Side-chain preferences in a minibinder against a Bacteroidota carrier domain

A leucine on a helix, with acidic loop residues close by, was the most distinctive feature of the site examined here. It belonged to the target, a carrier domain-containing protein from Bacteroidota, whose intended partner was a minibinder of 83 residues.

Target sequence: MENFLEQMAEIMEVDSVKKEDAIQSFEAWDSLATLSIIALADEEYGVSLVNQEIIDSNTIEGLYNLIQSKK

Starting design: SLKAEALDFLDDLFILGVKGIRRGPKQSVEEFFREVDALKARYGGNPIVASIVEEFKRVWRAKPLTIRELRRLIKELMSRVRQ

A model of the two together, with the target as the first chain:
């Protein structure tokens, strides 16, 4: 989890994120942020995500749990 | 259209670029560029895509990119295609 929070902070261009943060609440949220998440999931966790799954996960923790469930 | 294809290519190139940044020194530049060339080949010799690949490789080789810098580069290239 801690490493995932650091990776998400980089993608969202902020110093840190909290697991409760809504993924769509970040100023840097855009189509490229979504593509960064897809790339992160594939490269770091071996998991294939699509846009709708990312949106539906709602929060940073929700996204992490989705990724872990697909491993 | 050639422009629509190039914009689709830029989405795929961005995904590949993020993976390349995460791999860092674990993957050689030449290995990474082979993946870029494989992606390029899927776009059937589109001259806009070819031009993008040449600029991308030049920038990539010049210095390590952060995800922020990669995002900026890709957005700039998308803007040029849309013009």
């Amino acid at each position: 989890m801690e490493n995932f929070l650091e990776q998400m902070a980089e993608i969202m261009e902020v110093d840190s994120v909290k697991k409760e943060d809504a993924i769509q609440s970040f100023e840097a949220w855009d189509s490229l942020a979504t593509l960064s998440i897809i790339a992160l999931a594939d490269e770091e966790y071996g998991v294939s995500l699509v846009n709708q799954e990312i949106i539906d996960s709602n929060t940073i923790e929700g996204l992490y749990n989705l990724i872990q469930s697909k491993k | 259209s050639l422009k629509a294809e190039a914009l689709d290519f830029l989405d795929d190139l961005f995904i590949l670029g993020v993976k390349g940044i995460r791999r860092g020194p674990k993957q050689s530049v030449e290995e990474f560029f082979r993946e870029v060339d494989a992606l390029k080949a899927r776009y059937g010799g589109n001259p806009i895509v070819a031009s993008i690949v040449e600029e991308f490789k030049r920038v990539w080789r010049a210095k390590p990119l952060t995800i922020r810098e990669l995002r900026r580069l890709i957005k700039e290239l998308m803007s040029r295609v849309r013009q």

Every structure and binding outcome described here was computed, and none was measured.

In the starting model that leucine, target Leu32, lay against binder Phe14 of helix 1 and Arg71, Ile74 and Lys75 of helix 4. Helix 1 also covered target Leu35, Ser36 and Ala39, while basic residues on both helices paired with the surrounding target carboxylates. At each step a script introduced one or more mutations into the incumbent, the best design up to that point.

1. When arginine was introduced in place of binder Ile67, the predicted verdict for binding was impairment. The isoleucine had rested against target Glu10. Although an arginine might have paired with that acid, the variant could not be placed reliably on the target, so no contacts explained the result. The starting design remained the incumbent.

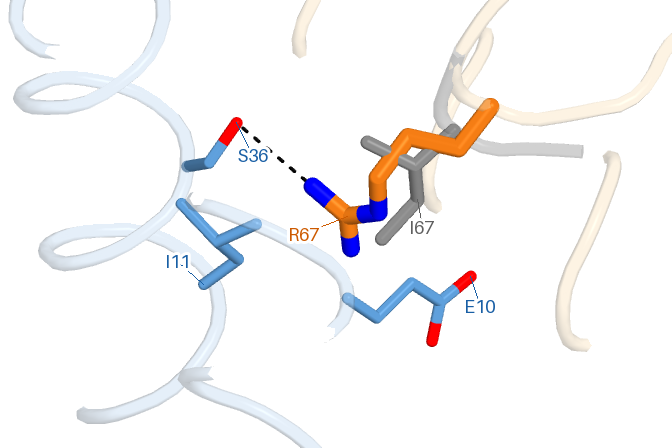
Arginine in place of binder Ile67, with the old side chain in gray, the new one in orange, and target Glu10, Ile11 and Ser36 in blue. Dashes in these pictures mark polar contacts in a single prediction; the text follows the consensus of the predictions, so the two can differ.

2. According to the prediction, tyrosine in place of Phe14 made the binder better at holding the target. The ring kept its contacts with target Leu32, Leu35 and Ser36, and a hydrogen bond formed to Ser36. The added hydroxyl probably satisfied a polar group within an otherwise hydrophobic patch. Tyr14 was carried forward.

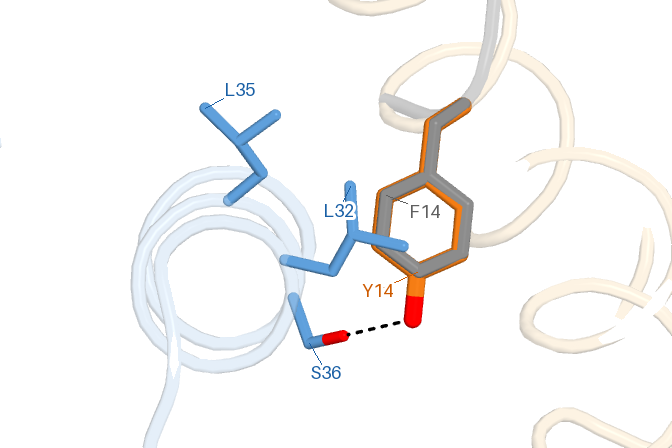
Tyrosine in place of binder Phe14, beside target Leu32, Leu35 and Ser36.

3. For binding to the target, arginine in place of Tyr14 was predicted to be severely detrimental. The tyrosine had covered target Leu32 and Leu35 and bonded to Ser36, whereas the variant gave no trustworthy complex. A flexible, charged side chain was presumably a poor substitute for a ring among leucines, and Tyr14 stayed.

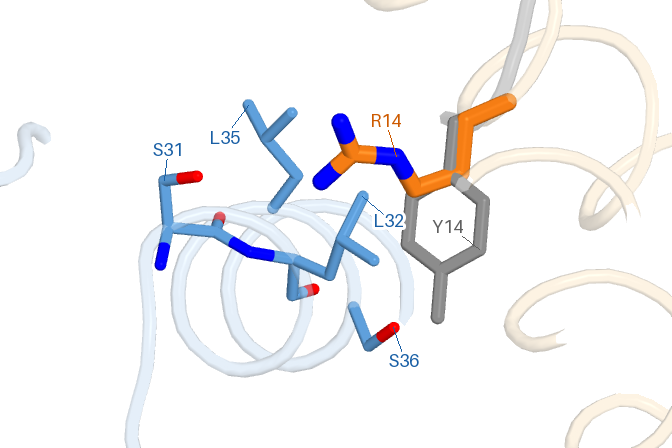
Arginine in place of binder Tyr14, with target Ser31, Leu32, Leu35 and Ser36.

4. With isoleucine in place of Val18, the modelled affinity of the binder for the target fell. Both side chains touched target Ala39, so the contacts did not account for the difference, although space for an extra carbon may have been limited. The valine was retained.

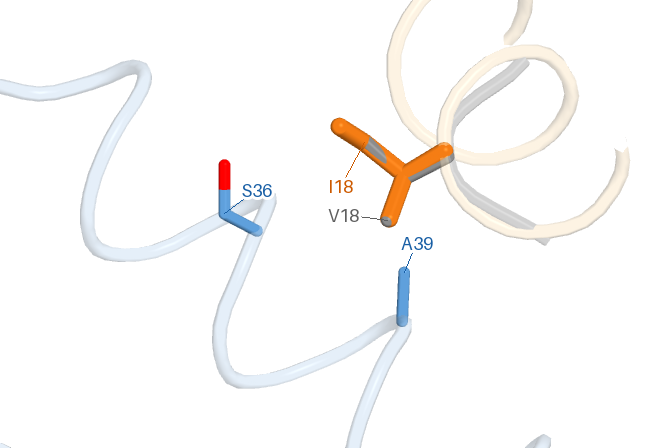
Isoleucine in place of binder Val18, near target Ser36 and Ala39.

5. Alanine in place of Ser79 appeared, in the model, to have essentially no effect on binding. Neither residue at this position on binder helix 4 engaged the target consistently, so removing the hydroxyl probably cost the interface nothing. The incumbent was unchanged.

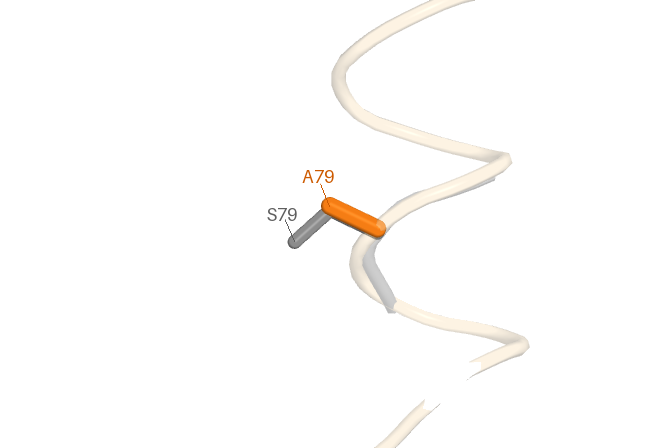
Alanine in place of binder Ser79, with no target residue near enough to be drawn.

6. The combination of glutamate in place of Asp11, leucine in place of Ile15 and valine in place of Ile67 hurt predicted binding. Leu15 preserved the contacts with target Leu35 and Ala39, but Glu11 only grazed Leu35 and Val67 only grazed Glu10, where their predecessors had sat more firmly. The salt bridges from binder Arg22 to target Glu10 and from Arg68 to Glu13 also disappeared. Individually conservative mutations thus seemed to loosen the interface together, though none could be singled out, and all were discarded.

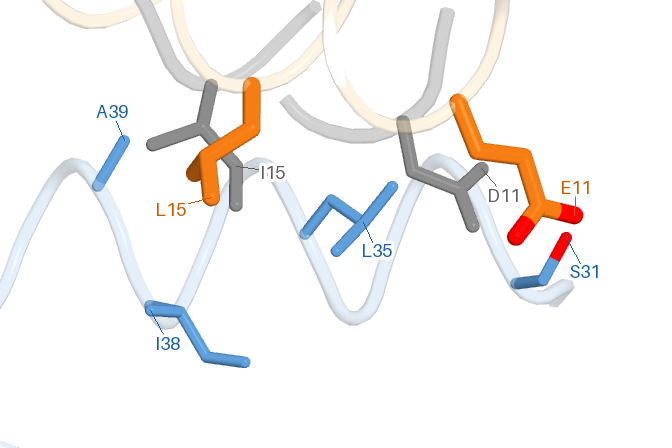
Leucine in place of binder Ile15 and glutamate in place of Asp11, with target Ser31, Leu35, Ile38 and Ala39.

7. When methionine was introduced in place of Lys75, the computed verdict was weaker binding. Methionine still lay against target Leu32, as the lysine had, but could not reproduce its salt bridge with target Asp30. This suggested that the charge mattered in its own right, and Lys75 was kept.

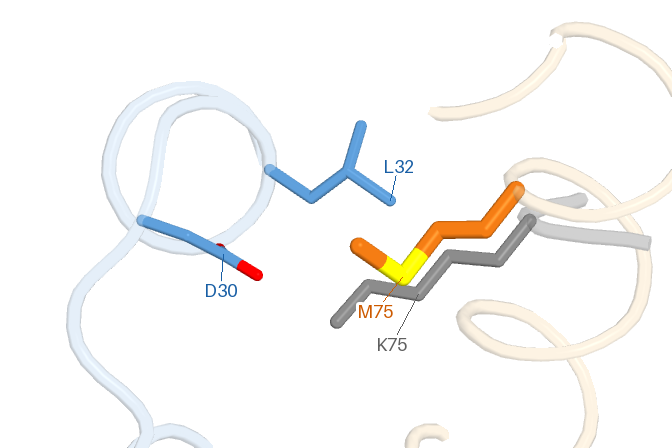
Methionine in place of binder Lys75, beside target Asp30 and Leu32.

8. According to the prediction, leucine in place of Val18 made the binder far worse at holding the target. The side chain now met target Ser36 instead of Ala39. Binder Ile15 and Lys19 also lost touch with Ala39, and Tyr14 no longer nestled against Ser36. Together with the isoleucine result, this implied that Val18 occupied a tight space, where a longer side chain could unsettle its neighbours along helix 1. The incumbent stood.

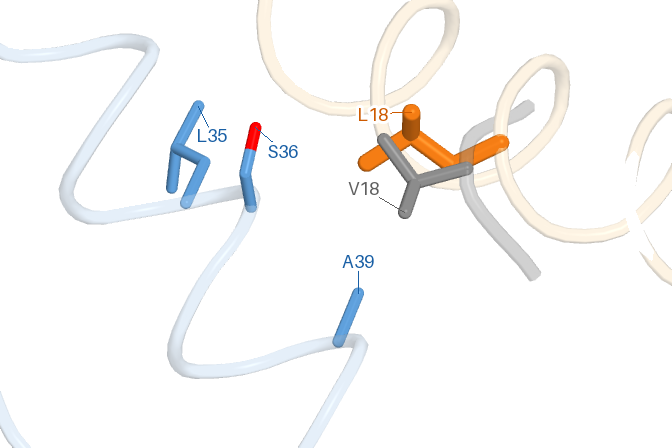
Leucine in place of binder Val18, with target Leu35, Ser36 and Ala39.

9. Methionine in place of Tyr14, asparagine in place of Arg23 and tryptophan in place of Arg71 were together highly detrimental to predicted binding. They removed the ring that bonded to target Ser36 and the charges that paired with target Glu43 and Glu13. No dependable bound arrangement emerged, and the damage could not be apportioned among the mutations. None was adopted.

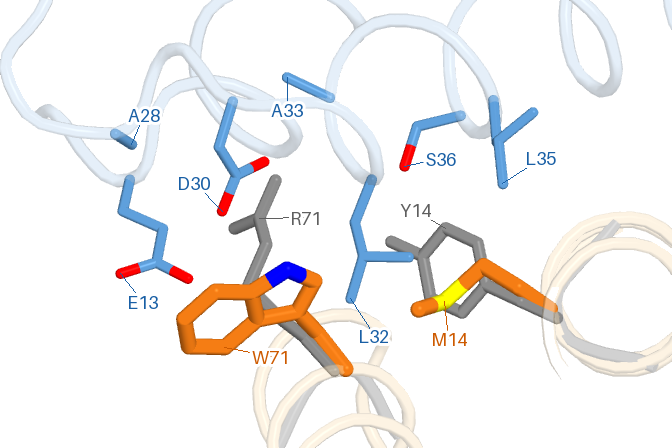
Tryptophan in place of binder Arg71 and methionine in place of Tyr14, with the variant laid onto the earlier design's pose near target Glu13, Asp30, Leu32, Leu35 and Ser36.

10. With leucine in place of Arg22, arginine in place of Ile67 and lysine in place of Arg71, the predicted affinity rose sharply. Leu22 gave up salt bridges to target Glu10 and Glu44 and lay against Leu40 and Glu43. Arg67 kept the contact with target Glu10 and added a hydrogen bond to Gln7. Lys71 lacked the old hydrogen bond to the backbone of target Ile11, but paired with Asp30 as well as Glu13. Elsewhere, binder Arg68 lost its salt bridge to Glu13, and Ile74 its contact with Leu32. Arg67 had been unfavorable alone in step 1, so its effect probably depended on its surroundings, perhaps on the removal of Arg22 from the same part of the site. The credit belonged to the set, and all three mutations entered the incumbent.

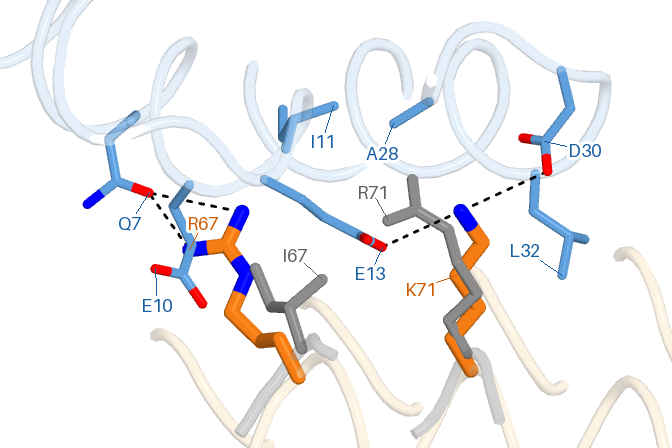
Lysine in place of binder Arg71 and arginine in place of Ile67, with target Gln7, Glu10, Ile11, Glu13, Asp30 and Leu32.

11. Proline in place of Lys19, histidine in place of Arg23 and isoleucine in place of Arg67 appeared to impair modelled binding severely. The outgoing residues had supplied salt bridges to target Asp42 and Glu43 and the hydrogen bond to Gln7. Proline, which lacks a backbone amide hydrogen, may also have distorted helix 1. The variant's position on the target was too uncertain to distinguish these causes, and it was set aside.

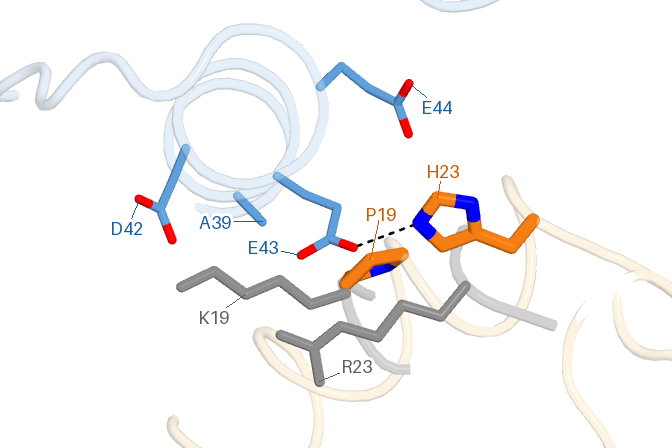
Proline in place of binder Lys19 and histidine in place of Arg23, near target Ala39, Asp42, Glu43 and Glu44.

12. Phenylalanine in place of Ile74 helped predicted binding. The isoleucine had no longer been reaching the target consistently, and the ring itself only brushed target Leu32. Nearby, however, binder Met78 came to rest on Leu32 as Lys75 left it, and Lys71 gained a hydrogen bond to the backbone of target Ala28. The benefit was therefore probably indirect, arising from the way helix 4 was seated. Phe74 was carried forward.

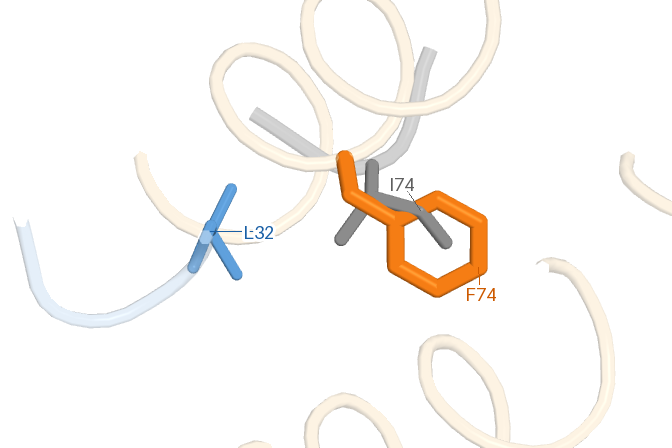
Phenylalanine in place of binder Ile74, beside target Leu32.

13. When proline was introduced in place of binder Ser28, glutamine in place of Arg42 and isoleucine in place of Phe74, the predicted verdict was impairment. The first two positions, in a loop and on helix 2, had no lasting contact with the target before or after. The contacts gained by Lys71 and Met78 in step 12 vanished, which pointed to the loss of the ring, although effects of the other mutations on the fold could not be excluded. The incumbent was retained.

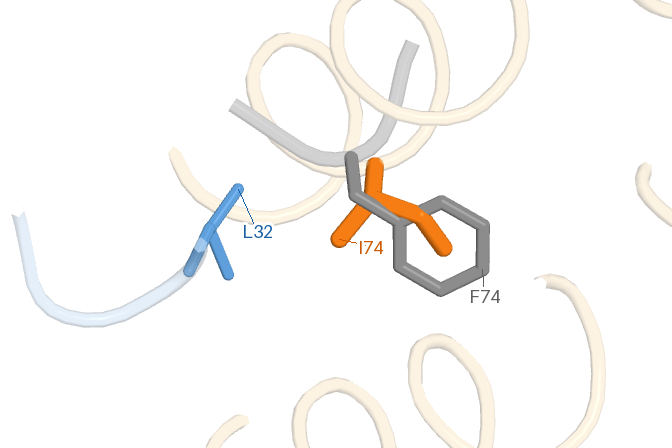
Isoleucine in place of binder Phe74, beside target Leu32.

14. According to the prediction, asparagine in place of Lys71 made the binder worse at holding the target. The shorter, neutral side chain still touched target Leu32, but lost the salt bridges to Glu13 and Asp30 and the bond to the Ala28 backbone. Binder Arg67 exchanged its hydrogen bond to target Gln7 for polar contacts with Glu10, apparently without making up the deficit. Lys71 stayed.

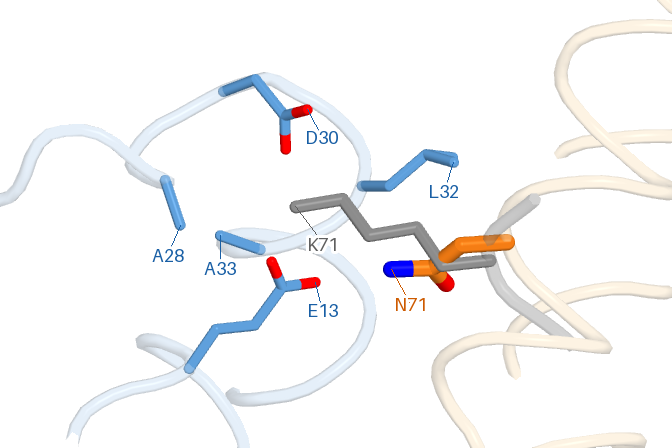
Asparagine in place of binder Lys71, with target Glu13, Ala28, Asp30 and Leu32.

15. For binding to the target, tyrosine in place of Phe74 was computed to be detrimental. The new ring made fuller contact with target Leu32, yet binder Tyr14 lost its hold on target Ser36, including the hydrogen bond, and Arg68 no longer leaned on target Glu13. Accommodating a hydroxyl here seemed to disturb more valuable interactions elsewhere, and Phe74 was kept.

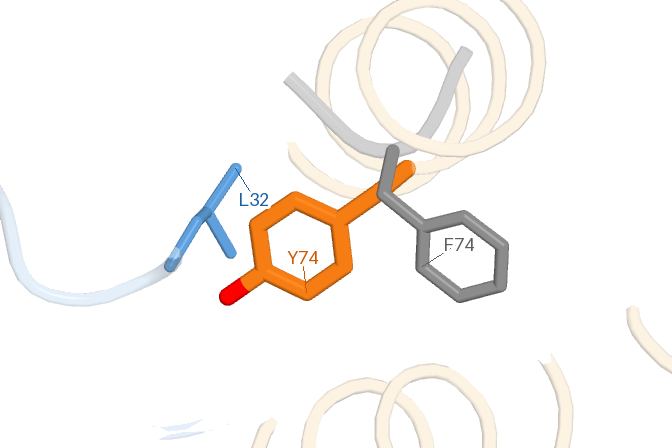
Tyrosine in place of binder Phe74, beside target Leu32.

16. With proline in place of Ile15, isoleucine in place of Leu22 and methionine in place of Arg23, the expected affinity fell steeply. Ile22 added a contact with target Glu44, but Pro15 no longer reached Ala39, and Met23 touched Glu43 without the former salt bridge. Binder Asp11, Tyr14 and Lys19 also shed contacts. Such widespread loss was consistent with proline deforming helix 1, though this was not tested separately. The mutations were dropped.

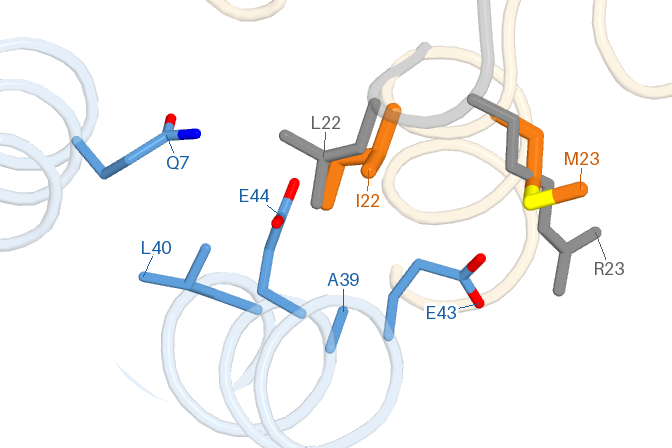
Isoleucine in place of binder Leu22 and methionine in place of Arg23, with target Ala39, Leu40, Glu43 and Glu44.

17. Leucine in place of Lys71 appeared, in the model, to impair binding greatly. Like asparagine, it kept the contact with target Leu32 and forfeited the polar interactions with Glu13, Asp30 and Ala28. Its larger penalty may have reflected the cost of putting a wholly nonpolar side chain beside carboxylates that need water or a polar partner. The incumbent stood.

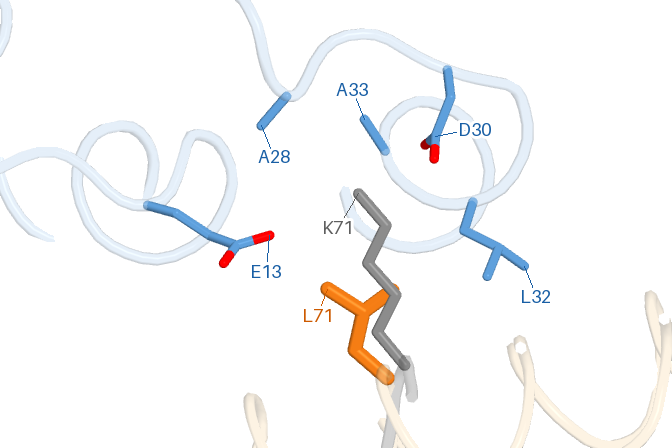
Leucine in place of binder Lys71, with target Glu13, Ala28, Asp30 and Leu32.

18. Histidine in place of Tyr14 hurt predicted binding badly. It still met target Leu32 and Leu35 but no longer touched or bonded to Ser36, which binder Val18 now contacted. The smaller, more polar ring was probably both too short to reach the serine and less suited to the leucines. Tyr14 was retained.

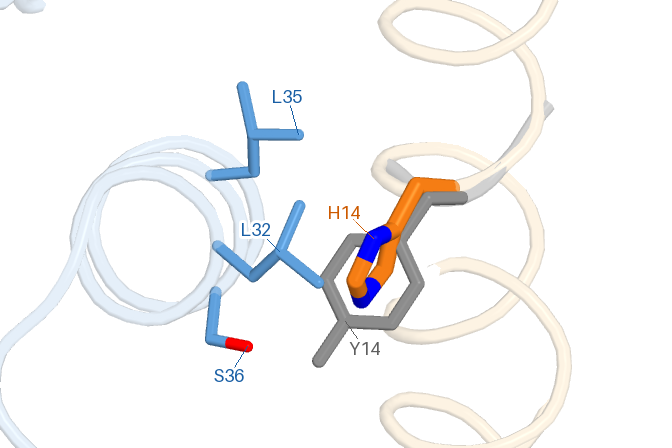
Histidine in place of binder Tyr14, beside target Leu32, Leu35 and Ser36.

The best design overall was the one obtained in step 12, which differed from the start by Tyr14, Leu22, Arg67, Lys71 and Phe74. It was predicted to bind far better than the starting design, and its interface was modelled with confidence.

Final design: SLKAEALDFLDDLYILGVKGILRGPKQSVEEFFREVDALKARYGGNPIVASIVEEFKRVWRAKPLTRRELKRLFKELMSRVRQ

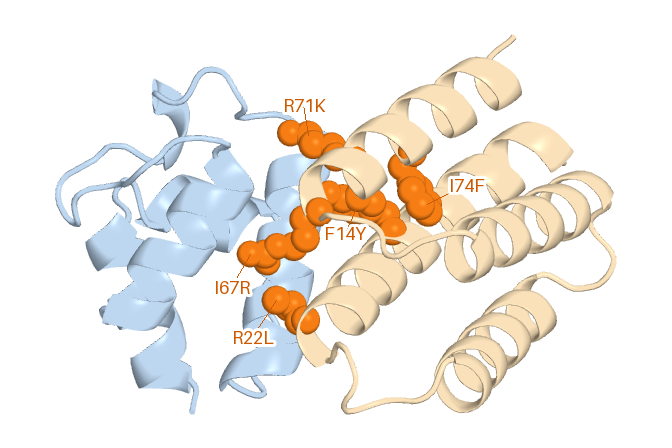
The whole final complex, with the target in pale blue, the binder in pale orange, and the side chains that differ from the start as orange spheres.

Taken together, the predictions favored a binder that fitted the target's hydrophobic patch closely and met the surrounding acids with positive charge. On binder helix 1, they favored tyrosine at position 14, covering target Leu32 and Leu35 while bonding to Ser36, and a compact valine at position 18 against Ala39. Binder Ile15 completed this surface, and Lys19 and Arg23 paired with target Asp42 and Glu43, although these three positions were only ever changed in combinations. On helix 4, the predictions favored lysine at position 71, between target Glu13 and Asp30, another lysine at position 75 for Asp30, and phenylalanine at position 74, apparently as support for its neighbours. Leu22, against target Leu40, and Arg67, bonded to target Gln7, were favored as part of a set with Lys71.

The predictions disfavored arginine or histidine at binder position 14, larger aliphatic side chains at position 18, loss of the positive charge at position 71 or 75, and a hydroxyl on the ring at position 74. Proline within helix 1 also seemed best avoided, although it was only tried alongside other mutations.